Side-chain recognition between a minibinder and a winged helix-turn-helix regulator

The target is a winged helix-turn-helix transcriptional regulator from Alphaproteobacteria, possibly one domain of the full protein. Its site spans helices and adjoining loops, and faces an 87-residue helical minibinder. All structures and outcomes here are computed predictions that no measurement has verified.

Target sequence: MADEKRIDKVLHVWVRLIRAQDSVVRKVEAAVKAKGLPPIAWYDVLLELSREGGRKLRPVELEKELLVAQYNLSRLLDRMEAAGLIERVACPGDGRGQMIQATSEGRAMQKRIWPAYRDAIAEHVAPDLSEKDLEQLAKHLGAIGGYLRPGGCGN

Starting binder: MSREGHERFIRKAEELVRLYEEAFGLPEGPEDGSTGAGFLRRLLRAIRRADSLEEAERAYRRALAWLEGRADADPEFRRLFEEVMAR

A model of the two together, with the target as the first chain:
């Protein structure tokens, strides 16, 4: 009986989590599209490459860091490289591997689009929740997804 | 430098910029490279100022990659883009 009540609550969380993610991502994508900005996925790549003052990542490392999973990461990276926003460079100490880094144009692009990305997130992600509720929500989501841990290894 | 080839890239790039602006109705922002229209107009200028056909082609291919990126993320835009490219 107590286990059945807990299972019901877990099922509600499951459905709400999936529906909320889908709804919020669609709204943010629509907002950035309406401003003529590149897709969120392009920003996500540039953001991850900009961390720690700029970094180089192998494609498999980058894939693990991206906020939204990419069905075809290789195609995304090819488009961004052809557009001049990222480049492939040799891996230090390993002449066979290649790493991804942002170009100067890619870094400038990331900085220019951040205000629009931030505003779209703020408008569409839990706009009616209090600051206290947001803190609790973020804490609980981090516990479920493991995103509070250093290294970004989601469960 | 082939003048005819260079002018072909210019005309096609101008067509692509017009269609992007019509599809999104966005204001021109030459000093704001955050919009797709602003990025594409900068590449159009690079095509016009290119000293060789190779330079013009490289700028044109960057504009295409940008548009294909939007088309990959947006089925409605993909249909419009493919219609333009078929001309």
């Amino acid at each position: 009986m107590a286990d059945e009540k807990r299972i019901d609550k877990v099922l509600h969380v499951w459905v709400r989590l999936i529906r909320a993610q889908d709804s919020v991502v669609r709204k943010v994508e629509a907002a950035v599209k309406a401003k003529g900005l590149p897709p969120i996925a392009w920003y996500d790549v540039l953001l991850e490459l900009s961390r720690e003052g700029g970094r180089k990542l192998r494609p498999v490392e980058l894939e693990k860091e991206l906020l939204v999973a990419q069905y075809n990461l290789s195609r995304l990276l090819d488009r961004m490289e052809a557009a001049g926003l990222i480049e492939r460079v040799a891996c230090p100490g390993d002449g066979r591997g290649q790493m991804i880094q942002a170009t100067s144009e890619g870094r400038a692009m990331q900085k220019r689009i951040w205000p629009a990305y931030r505003d779209a997130i703020a408008e569409h992600v839990a706009p009616d929740l209090s600051e206290k509720d947001l803190e609790q929500l973020a804490k609980h989501l981090g516990a479920i997804g493991g995103y509070l841990r250093p290294g970004g290894c989601g469960n | 430098m082939s003048r005819e080839g260079h002018e072909r890239f210019i005309r096609k790039a101008e067509e692509l910029v017009r269609l992007y602006e019509e599809a999104f109705g966005l204001p021109e922002g030459p000093e704001d490279g955050s919009t797709g229209a602003g990025f594409l107009r900068r590449l159009l200028r690079a095509i016009r100022r290119a000293d060789s056909l190779e330079e013009a082609e490289r700028a044109y291919r960057r504009a295409l990659a940008w548009l294909e990126g939007r088309a990959d993320a947006d089925p409605e835009f993909r249909r419009l883009f493919e219609e333009v490219m078929a001309r």

Each variant is compared with the parent sequence, the best design up to that point. The edit D72Y replaces an aspartate on binder helix 3 that forms salt bridges with target R75 and R79. Of the two, parent and variant, the better predicted binder is the parent. The variant has no reliable modelled pose, plausibly because a neutral ring cannot replace a carboxylate between arginines.

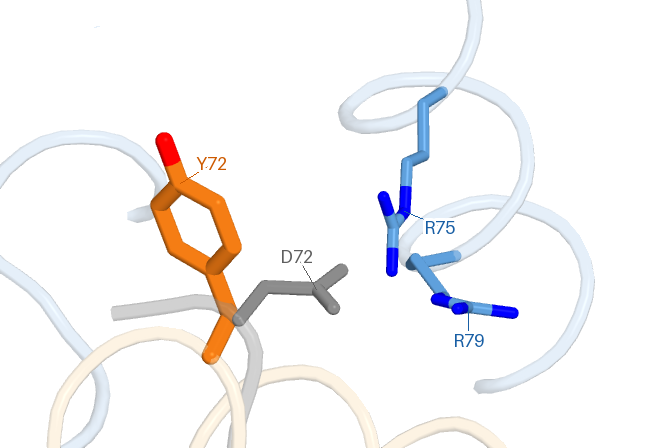
D72Y overlaid on the parent's pose near target R75 and R79, with the old side chain gray, the new one orange and target residues blue. Here and below, any dashes link polar atoms that lie close in one sampled model; only those that persist from model to model count as bonds in the text.

F24L changes a helix 1 phenylalanine that rests against target K33. In short, binding is likely worse. The complex cannot be placed with confidence, but leucine may cover the lysine's hydrocarbon stem less well than a flat ring does.

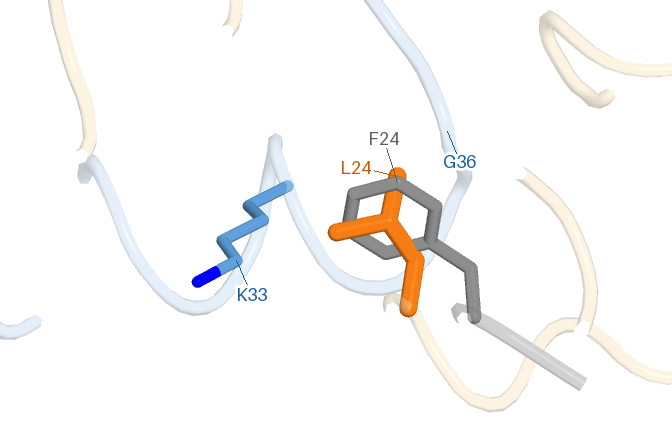
F24L beside target K33 and G36.

F24E puts an acid in place of the same ring against target K33. If it is introduced, the predicted verdict for binding is impairment. No dependable pose emerges, suggesting that a possible charge pair is no substitute for aromatic packing here.

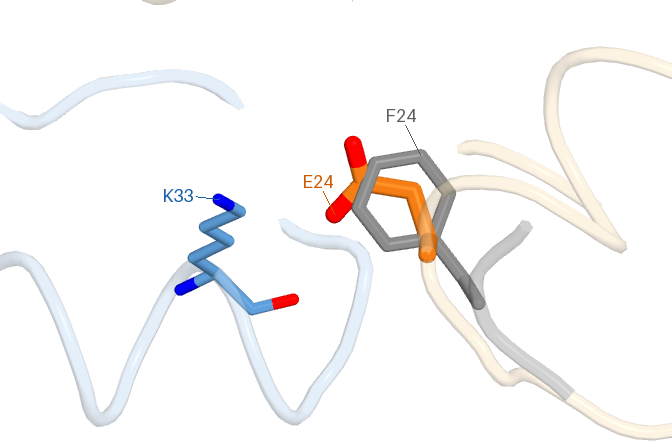
F24E beside target K33.

R62L removes a helix 3 arginine that lies against target A83, hydrogen-bonds to its backbone and pairs with target E105. The edit appears to impair predicted binding. The new contacts are uncertain, though leucine can supply neither polar interaction, which may account for the decline.

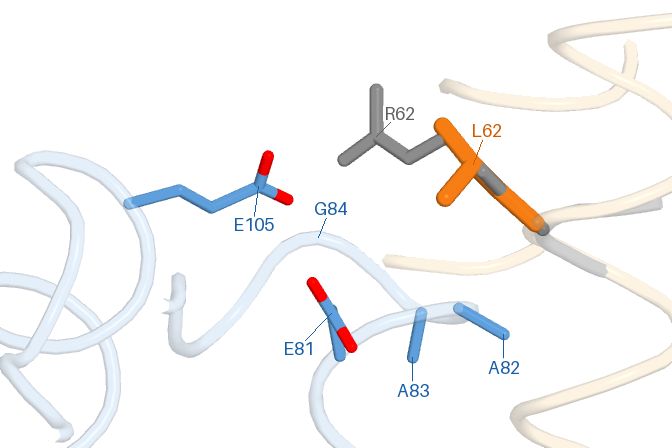
R62L overlaid on the parent's pose, with target E81, A82, A83, G84 and E105.

A73I enlarges a helix 3 alanine that touches target P39. With it, the binder is expected to hold the target less firmly. The model settles on no clear arrangement, perhaps because a branched side chain needs more room than the proline leaves.

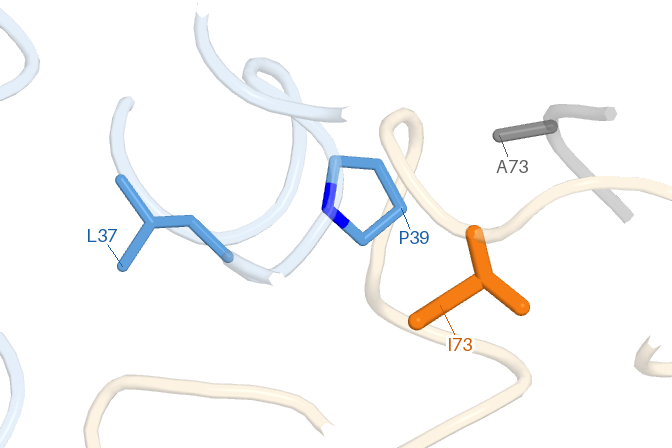
A73I overlaid on the parent's pose, with target L37 and P39.

W66F trims a helix 3 tryptophan nestled among target P38, W42, L85 and M109. Carrying it, the binder forms a predicted interaction stronger than the parent's. Phenylalanine keeps target P38 and W42 as neighbours, while binder R70 loses its contact with target K33. The smaller ring probably fits this hydrophobic patch more comfortably. W66F is carried forward.

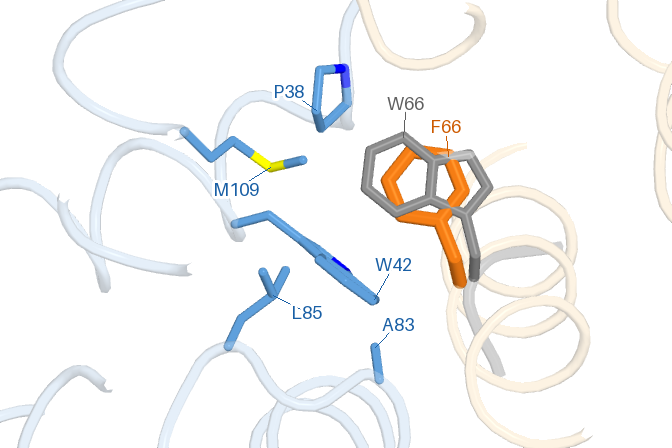
W66F among target P38, W42, A83, L85 and M109.

G33D alters a binder loop glycine that has no steady contact with the target. Between parent and variant, the computed advantage in binding goes to the variant. The aspartate forms a salt bridge with target R112, which likely anchors the loop. G33D joins W66F in the parent sequence.

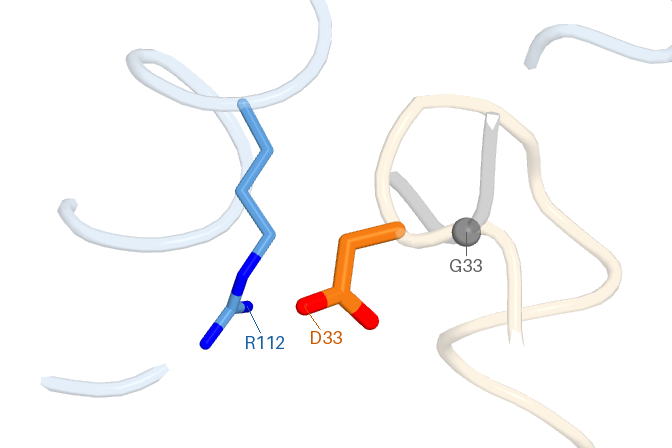
G33D beside target R112.

D33P exchanges that aspartate, the partner of target R112, for proline. The short version is likely worse binding. Proline touches the arginine but cannot pair with its charge, and binder Y20 and F24 lose their packing against target G36. Charge therefore seems to matter here, although proline may also distort the loop.

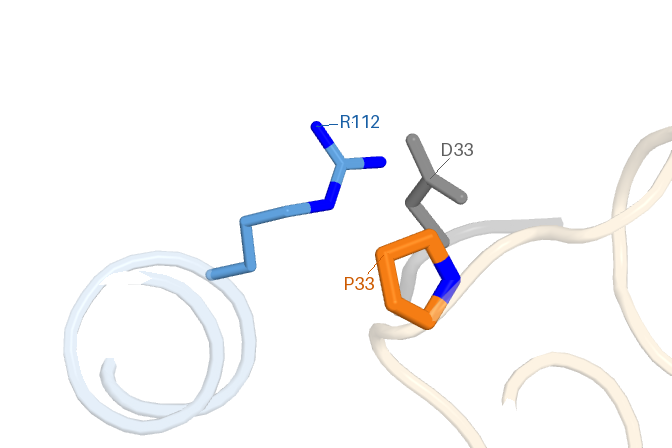
D33P beside target R112.

A23F adds a ring at a helix 1 alanine with no lasting target contact. The predicted verdict on this edit is severe impairment of binding. No trustworthy pose results, and the contacts do not explain why.

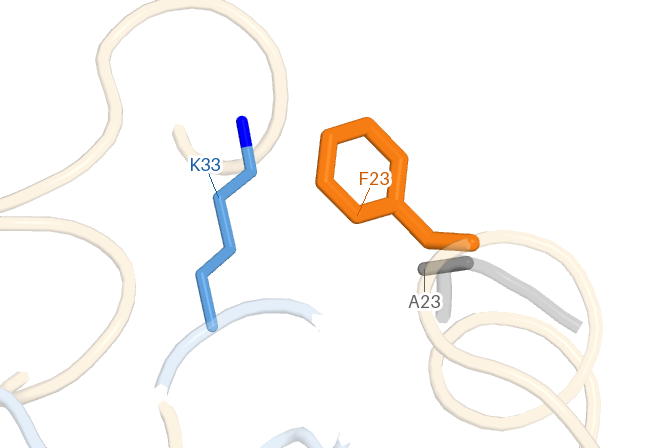
A23F with target K33.

Y20T shortens a helix 1 tyrosine that lies against target G36 and hydrogen-bonds to its backbone. The edit appears to weaken modelled binding. Threonine makes no steady contact, and target G36 also loses its packing with binder L26 and its backbone hydrogen bond with binder G36. Tyrosine's reach may help seat the binder on this target loop.

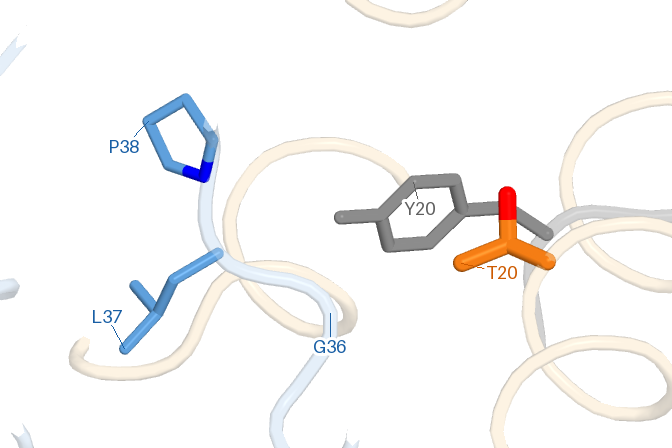
Y20T near target G36, L37 and P38.

F24K replaces the helix 1 ring, which now touches target K33 and G36. With lysine there, the binder is predicted to hold the target far less firmly. Its placement is unresolved. Lost ring packing would fit all the edits tried at this position, and repulsion from target K33 may add to the cost.

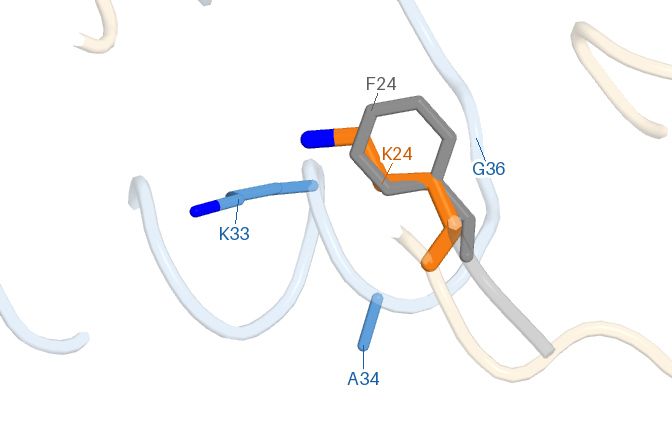
F24K near target K33, A34 and G36.

L67A shrinks a helix 3 leucine that makes no steady contact with the target. Carrying it, the binder forms a much stronger computed interaction than the parent does. Alanine makes no such contact either, but the interface shifts. Binder G36 moves its backbone hydrogen bond from target G36 to K35, binder F39 meets target R112, and binder R70 regains target K33. Binder Y20 gives up its hydrogen bond, and binder L26 its contact with target G36. The benefit is presumably indirect, perhaps from the binder's helices settling differently. L67A is carried forward.

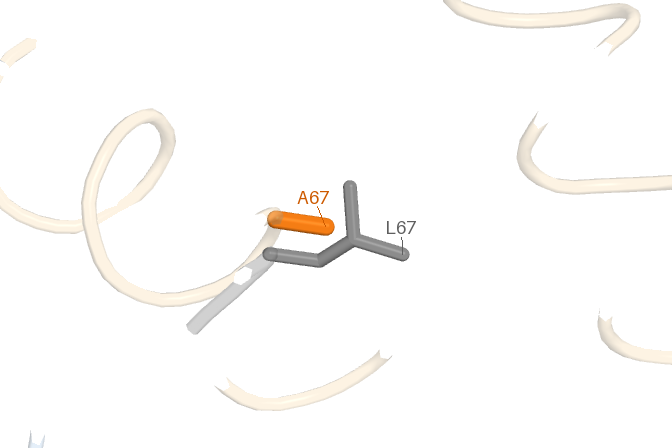
L67A, with no target residue near enough to be drawn.

E68K reverses the charge of a helix 3 glutamate that lies along target R79 in a salt bridge. In brief, binding is likely far worse. The model finds no convincing pose, probably because lysine brings repulsion where there was attraction.

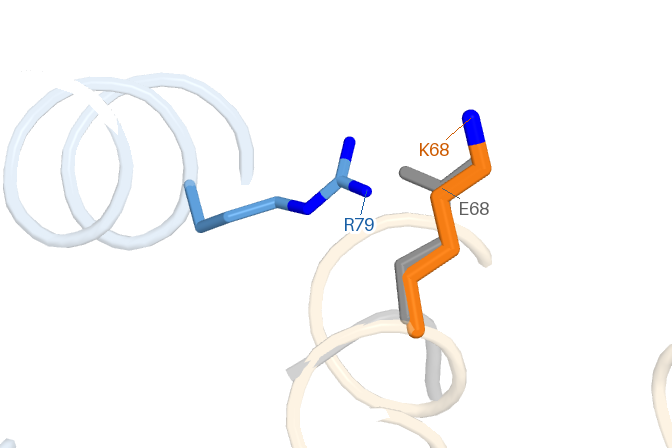
E68K overlaid on the parent's pose beside target R79.

A65L enlarges a helix 3 alanine set against target A82 and A83. If it is introduced, the expected verdict is a large loss of binding. The geometry of the complex becomes uncertain, and a likely cause is that these closely apposed helices leave no space for leucine.

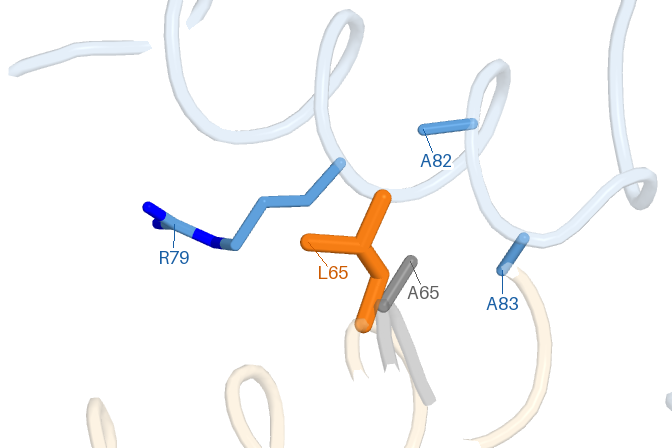
A65L near target R79, A82 and A83.

R70K keeps the charge of a helix 3 arginine that touches target K33 and P39 and hydrogen-bonds to the backbone of target L37. The edit appears to impair predicted binding greatly. Lysine retains the hydrogen bond but loses the packing. Binder G36 returns to its earlier backbone partner, and target R112 loses its contact with binder F39 and a hydrogen bond to the backbone of binder D33. Arginine's broad guanidinium group seems to provide a fit that charge alone cannot.

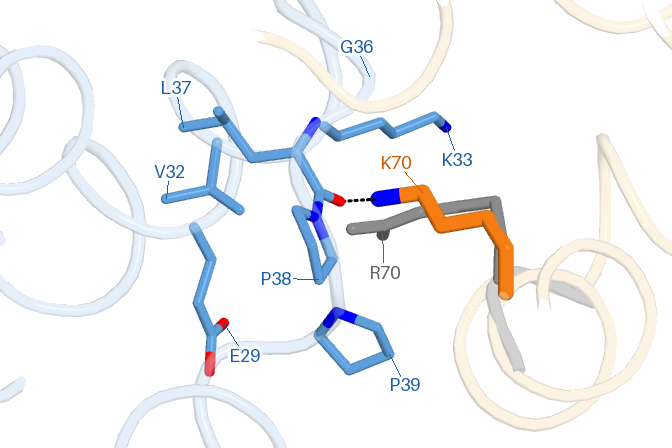
R70K among target E29, V32, K33, G36, L37, P38 and P39.

The best design overall is G33D/W66F/L67A, which has a confidently modelled interface and is predicted to bind far better than the starting binder.

Final binder: MSREGHERFIRKAEELVRLYEEAFGLPEGPEDDSTGAGFLRRLLRAIRRADSLEEAERAYRRALAFAEGRADADPEFRRLFEEVMAR

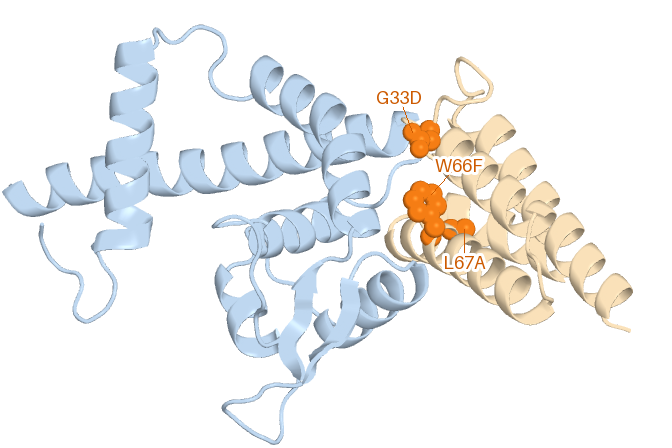
The whole final complex, with the target pale blue, the binder pale orange and the side chains of G33D/W66F/L67A as orange spheres.

The predictions favor a binder whose helix 3 carries most of the interface. It presents small A65 and A73 where the target comes close, phenylalanine rather than tryptophan at 66 beside target P38, and arginines at 62 and 70. Alanine is preferred to leucine at 67, apparently for indirect reasons. Acids face the target's arginines, with binder E68 at R79, binder D72 at R75 and R79, and binder D33 at R112. On helix 1, aromatic Y20 and F24 cover the target around K33 and G36. The changes to avoid are bulk at binder positions 23, 65 and 73, loss of those acids or helix 1 rings, leucine at 62, and even the seemingly conservative lysine at 70.